# Reading a minibinder interface one substitution at a time

The target was the Halobacterial output domain-containing protein from Methylobacterium: MSYTVEITIAEPASTDEEVETRMYQLPDPYETVASASEAAAVHIASLNLKPAAVIYSVFDREGFTVASSVEELAEAG

The starting design was an 87-residue minibinder: SNSLSAAEFLVLTLLFSKYMKVKSKKGRRIRRLFRRHPRENGMLYMTLKKGRVTVSLEGSPEVVDVSLEEFIEIVEEAVRIAAEEAN

This is the structural model for those sequences.
């Protein structure tokens, strides 16, 4: 089973009225959702950003989202 | 309002990326960029500035520019279509 990780970052740009979002995938696939999520967490920690500025999504081979930090944020809120 | 917090804009971006089923011409152009970025291993950029949302992909000259209201409508359309197809 092959899972991919997508990182999405949103930060204020040069002004308070401007927001920039960057979205990219980690280069490696992962064998489990748990390992994909762990890799996402390790990667995000290395970015040294505020927790609210970054999220991850994990996709299966068919392109369906099987894990996401967005759902965790919605549940917490 | 023509502004969103970074967290709100992030959520809209992710809803679109999850549900990308849209009929509008500008929505389909945005979808094409979202689908291309993983294939090209490039960075997708989305900027909200002064009520305008721009979407672009690293290494591509294509830029899609919509108002924030238009972008919200596109995201709502994607969610609506996904919900209809689930029934």
């Amino acid at each position: 089973m092959s899972y991919t990780v997508e990182i999405t970052i949103a930060e204020p740009a040069s002004t308070d009225e401007e927001v920039e979002t960057r979205m990219y995938q980690l280069p490696d696939p992962y064998e489990t959702v748990a390992s994909a999520s762990e890799a996402a967490a390790v990667h995000i920690a290395s970015l040294n950003l505020k927790p609210a500025a970054v999220i991850y999504s994990v996709f299966d081979r068919e392109g369906f989202t099987v894990a996401s930090s967005v759902e965790e944020l919605a549940e917490a809120g | 309002s023509n502004s969103l917090s970074a967290a709100e804009f992030l959520v809209l971006t992710l809803l679109f990326s999850k549900y990308m089923k849209v009929k509008s011409k500008k929505g389909r152009r945005i979808r094409r960029l979202f689908r291309r970025h993983p294939r090209e291993n490039g960075m997708l950029y989305m900027t909200l500035k002064k009520g305008r949302v721009t979407v672009s992909l690293e290494g591509s000259p294509e830029v899609v520019d919509v108002s924030l209201e238009e972008f919200i409508e596109i995201v709502e359309e994607a969610v609506r279509i996904a919900a209809e197809e689930a029934n």

The site lay mostly on the target's β-strands. The binder's first strand paired with target V19, T21 and M23 through backbone hydrogen bonds. Its first helix rested on a patch that included target T8, A10, V19 and I55, while its second helix reached target E6, M23, Y24 and Q25.

All structures were predicted, and every outcome came from scoring those models rather than from measurement. Each round tested one substitution in the parent, meaning the best design up to that point.

## The strand and the second helix

Round 1 tested Y45K on the binder's strand, where the tyrosine lay against target R22. The substitution was predicted to be tolerated, with no clear gain, and the parent was kept. The lysine still touched R22 and formed a salt bridge with target E20. Contacts were also gained and lost along the binder's helices, so the changes may have offset one another.

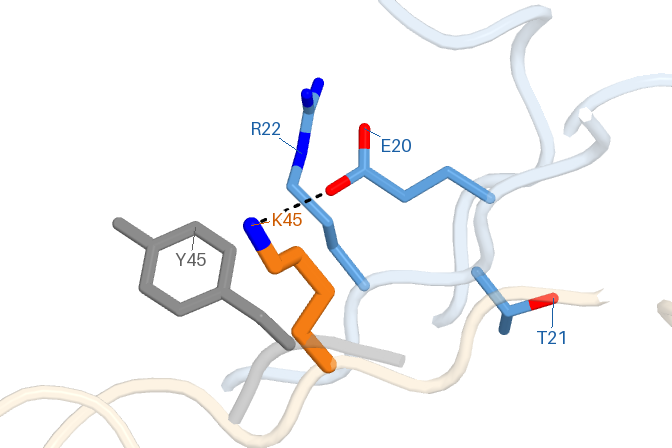
Binder substitution Y45K is shown with the old side chain in gray, the new one in orange, and target E20, T21 and R22 in blue. Throughout, dashed lines are the polar contacts of just the one model drawn; the text goes by what most predictions agree on, which may be fewer bonds.

Round 2 introduced P38R in the second helix, replacing a proline that touched target Q25. This was predicted to stabilize the complex, and the variant became the parent. The arginine lay against target F59 and made hydrogen bonds involving backbone atoms with target Q25 and G63, while binder N41 gained one to the Q25 backbone. The longer side chain probably helped by reaching surface that proline could not.

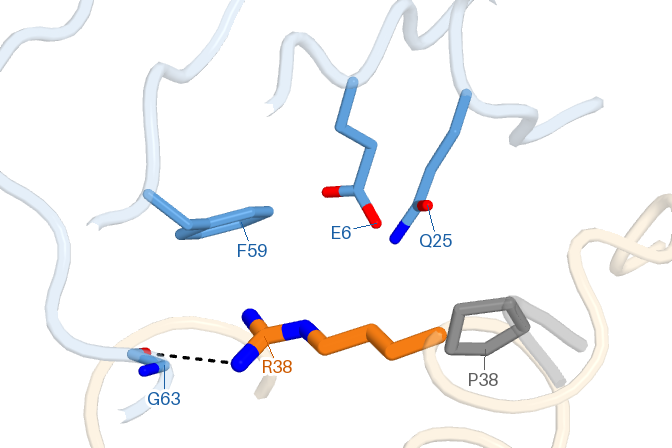
Binder P38R is shown with target E6, Q25, F59 and G63.

## The first helix and the paired strand

In round 3, K18R replaced a first-helix lysine that touched target T65 in this parent. The score was essentially unchanged, and lysine stayed. Arginine made the same contact, as might be expected of another long, positively charged side chain.

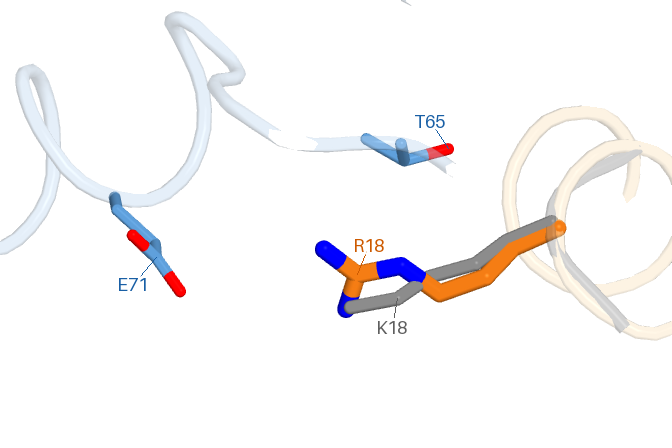
Binder K18R is shown near target T65 and E71.

Round 4 made L48M, at a strand position whose backbone was hydrogen-bonded to that of target V19. It was expected neither to help nor to hurt and was not carried forward. Methionine preserved the bond and added packing against V19, while binder N41 lost its bond to target Q25. The backbone pairing, which either residue could supply, may have been what mattered here.

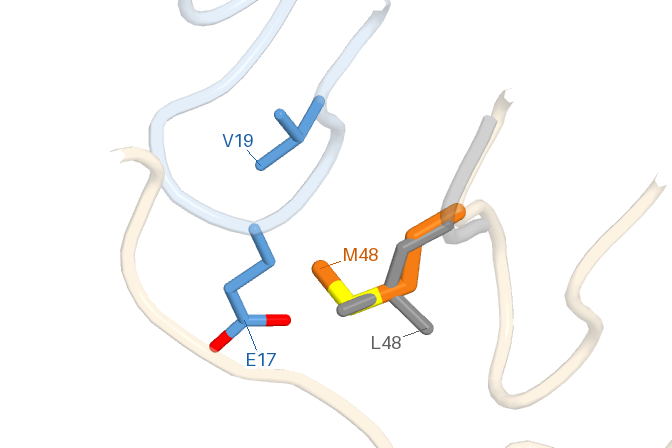
Binder L48M appears beside target E17 and V19.

Round 5 placed a charge in the first helix with L10K, where leucine had nestled among target T8, A10 and I55. The substitution was predicted to be tolerated but did not displace the parent. Lysine retained the A10 and I55 contacts and hydrogen-bonded to the backbone of target A52. Its hydrocarbon stem probably stood in for leucine while its charged tip found a polar partner.

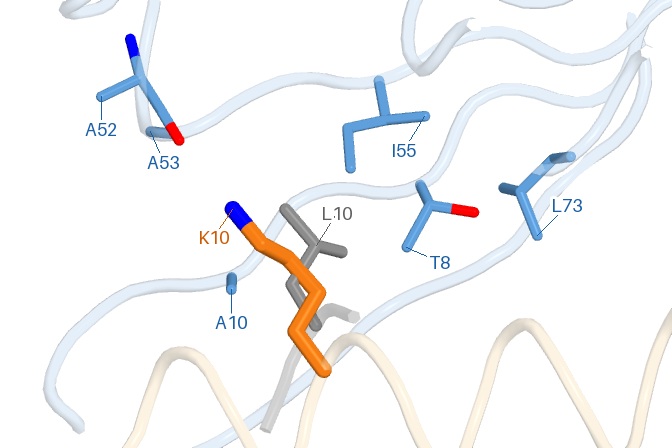
Binder L10K is shown among target T8, A10, A52, A53 and I55.

Round 6 exchanged the same leucine for an aromatic residue with L10Y. The variant was inferior by the score and was dropped. Tyrosine touched target A10, A53 and I55 but not T8. Lysine had also lost T8 without penalty, so a likelier explanation was that the broad, rigid ring fitted less comfortably than an aliphatic chain.

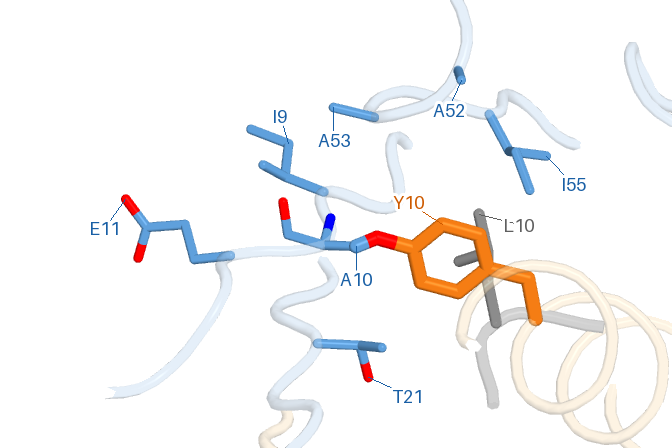
Binder L10Y is shown with nearby target residues, including A10, A53 and I55.

Round 7 tested L44D on the strand, where leucine both leaned on target M23 and paired with its backbone. The substitution was predicted to be damaging, and leucine was retained. The complex could not be modelled with confidence, so no new contacts could be described. Aspartate generally suits β-strands poorly, and placing its charge beside a methionine may have added to the cost.

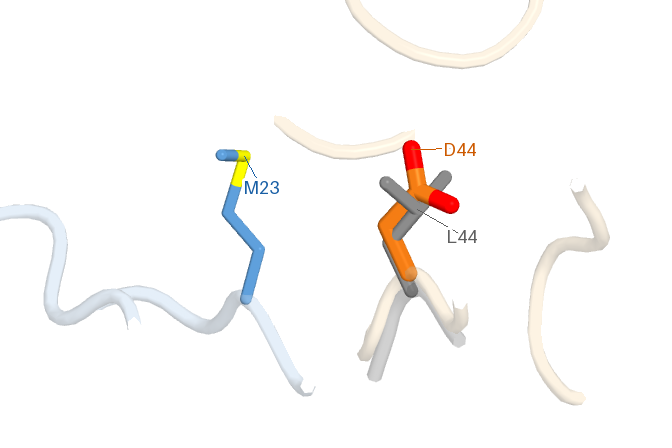
Binder L44D is shown with target M23.

## Polar contacts around the site

Round 8 brought H37K to the second helix. The histidine had hydrogen-bonded to target E6 and touched target M23 and Y24. The variant was far superior by the score and became the parent, now carrying H37K+P38R. Lysine formed a salt bridge with E6, stayed against M23 and hydrogen-bonded to target Q25. Histidine is mostly uncharged at neutral pH, so a full positive charge beside E6 was the likely benefit.

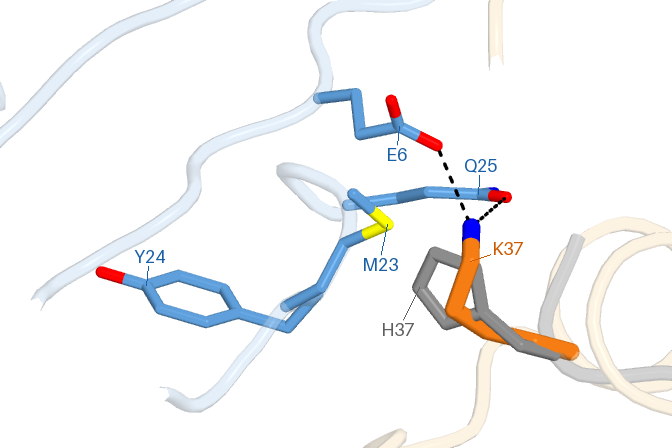
Binder H37K appears with target E6, M23, Y24 and Q25.

In round 9, S5D altered a loop serine just before the first helix that only grazed target V19. The predicted effect was neutral, and the parent stood. Aspartate barely reached V19 either, suggesting that the position was too peripheral for its charge to matter.

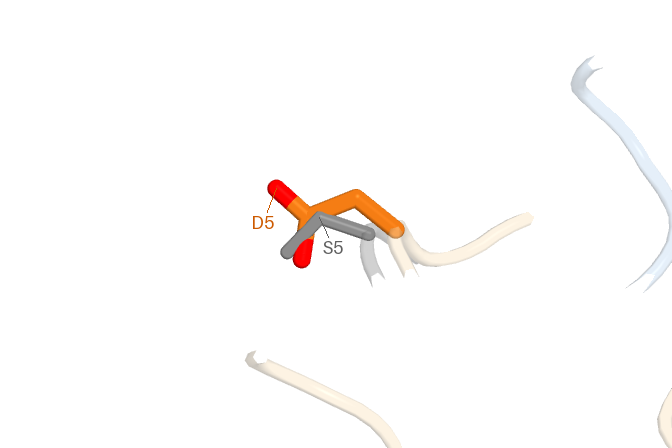
Binder S5D is shown with no target residue close enough to be drawn.

Round 10 returned to the strand tyrosine beside target R22 with Y45Q. This was expected to hurt binding and was set aside. Glutamine lost the R22 contact and only brushed target E20 and T21. Both tyrosine and the tolerated lysine had lain against R22, so the position appeared to need a side chain able to maintain that packing.

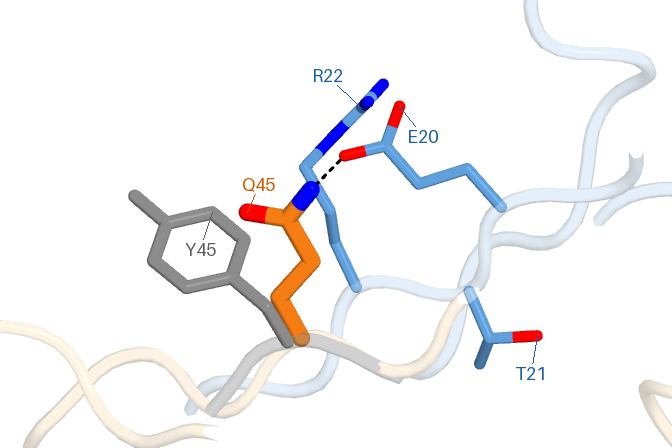
Binder Y45Q is shown beside target E20, T21 and R22.

Round 11 reversed a charge with K37E, removing the lysine that engaged target E6, M23 and Q25. The substitution was predicted to destabilize the complex and was not kept. Glutamate still touched M23, but it lost the Q25 hydrogen bond and put a negative charge near E6. Together with the histidine comparison, this suggested that charge largely governed the preference at binder position 37.

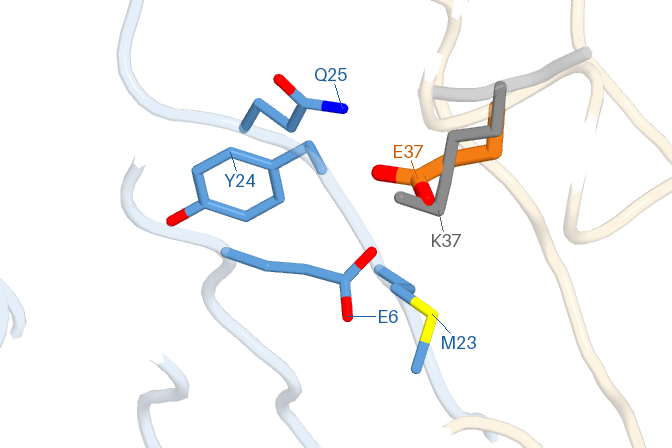
Binder K37E is shown with target E6, M23, Y24 and Q25.

Round 12 tried K18R in the newer parent, where the lysine touched target T65 and formed a salt bridge with target E71. It was again predicted to be tolerated, and the parent was unchanged. Arginine kept only the T65 contact, and binder K37 lost its hydrogen bond to target Q25. Neither that bond nor the E71 salt bridge therefore seemed essential.

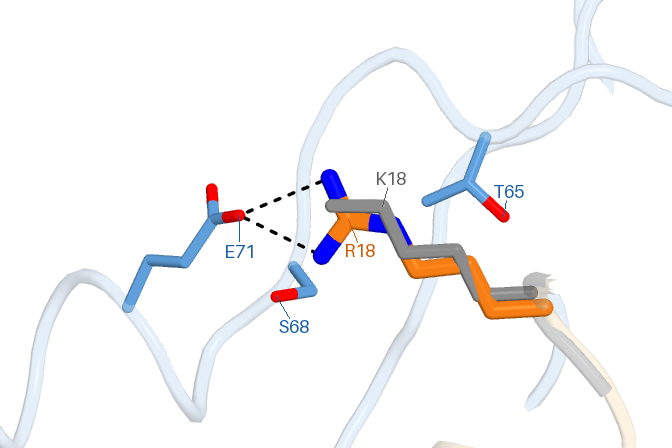
Binder K18R appears with target T65, S68 and E71.

## The two helices and the loop before the strand

Round 13 tested R38E. By now the arginine formed a salt bridge with target E6, lay against target Q25 and F59, and hydrogen-bonded to the backbone of target G63. The substitution was predicted to be severely damaging, so arginine stayed. Glutamate lost all of these contacts and sat close to E6, probably adding repulsion to the loss of attraction.

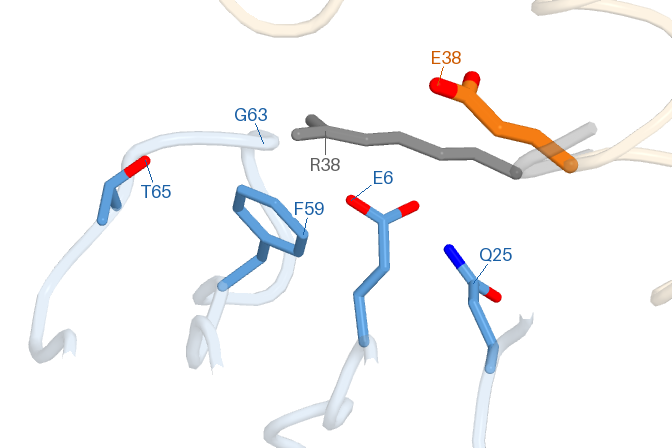
Binder R38E is shown with target E6, Q25, F59, G63 and T65.

Round 14 made F9M in the first helix, where the phenyl ring had covered target V19 and T21. This was predicted to be advantageous, and the parent became F9M+H37K+P38R. Methionine touched only V19, and binder M46 lost a backbone hydrogen bond to T21. However, binder S3 now reached target E17, and binder A6 met target A10 and E11. The slimmer, flexible side chain may have let the start of the helix settle closer.

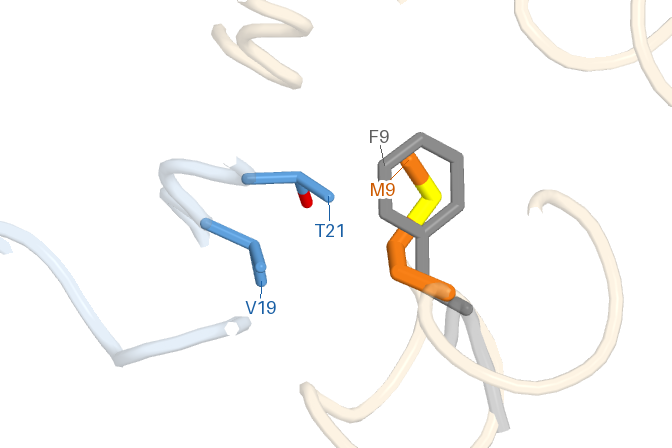
Binder F9M is shown beside target V19 and T21.

Round 15 repeated R38E in this parent, whose arginine still engaged target E6, Q25, F59 and G63. The variant was far inferior by the score and was discarded. This time glutamate merely skimmed Q25, with no close approach to E6. Losing the arginine's interactions thus seemed enough to explain a large penalty.

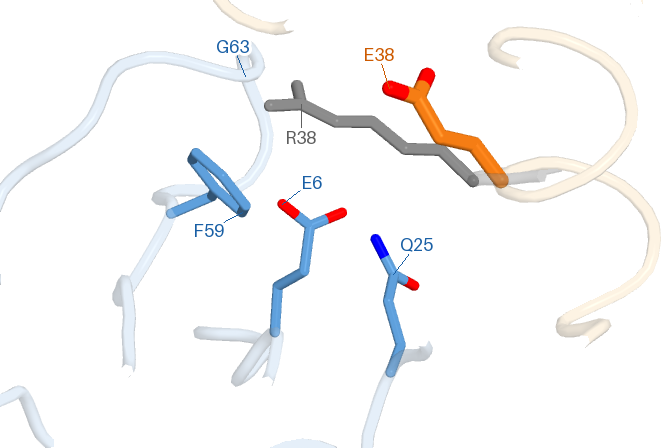
Binder R38E appears with target E6, Q25, F59 and G63.

In round 16, N41M replaced the loop asparagine that hydrogen-bonded to target Q25. Predicted binding stayed about level, and asparagine was retained. Methionine rested against target P27 instead, apparently trading a polar contact for a nonpolar one of similar worth.

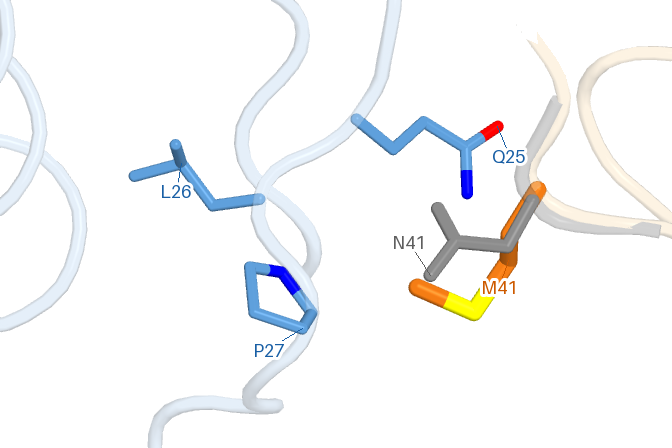
Binder N41M is shown near target Q25, L26 and P27.

Round 17 used A6T to enlarge a first-helix alanine that touched target A10 and E11. The substitution was predicted to be tolerated without benefit and was not adopted. Threonine kept both contacts and added target P12 and V19, while binder L48 lost its packing against V19. The extra bulk may simply have redistributed contact.

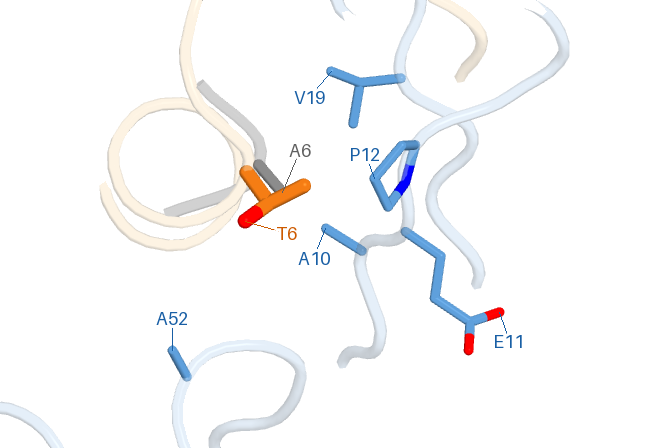
Binder A6T is shown among target A10, E11, P12, V19 and A52.

Round 18 tested M9L, replacing the methionine that lay against target V19. It was expected to hurt binding, and methionine stayed. Like phenylalanine, leucine touched both V19 and target T21, and the contacts of binder S3 with target E17 and binder A6 with target E11 disappeared. This supported the idea that an unbranched side chain let neighboring residues fit better.

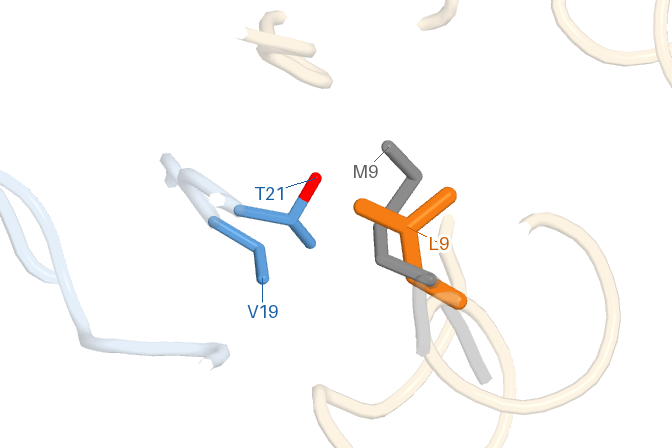
Binder M9L is shown beside target V19 and T21.

## The whole interface

The best design carried F9M+H37K+P38R. It was far superior to the start by the score, and its interface was predicted with confidence.

Its sequence was: SNSLSAAEMLVLTLLFSKYMKVKSKKGRRIRRLFRRKRRENGMLYMTLKKGRVTVSLEGSPEVVDVSLEEFIEIVEEAVRIAAEEAN

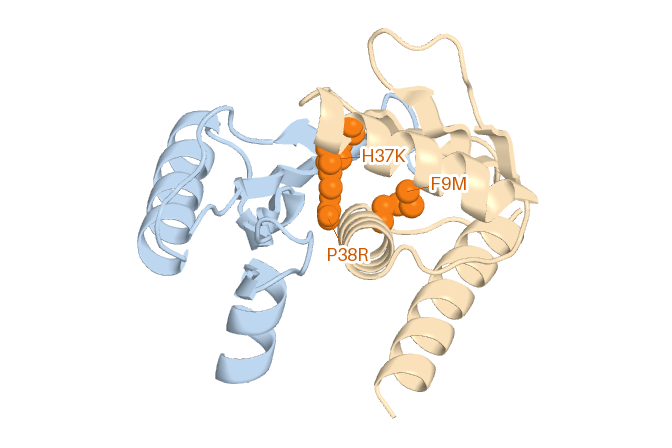
The whole final complex is shown with the target in pale blue, the binder in pale orange, and the side chains that differ from the start as orange spheres.

Above all, the predictions favored long, positively charged side chains near target E6: lysine at binder position 37, which also lay against target M23, and arginine at 38, which extended to target F59 and G63. Glutamate was disfavored at both, especially at 38.

On the binder's first helix, they favored flexible methionine over phenylalanine or leucine at position 9, and leucine or lysine over tyrosine at 10. On its strand, they favored backbone pairing with target V19, T21 and M23, with leucine rather than aspartate at position 44. At 45, tyrosine or lysine against target R22 was preferred to glutamine. The substitutions tried at binder positions 5, 6, 18, 41 and 48 made little predicted difference, even when they added contacts.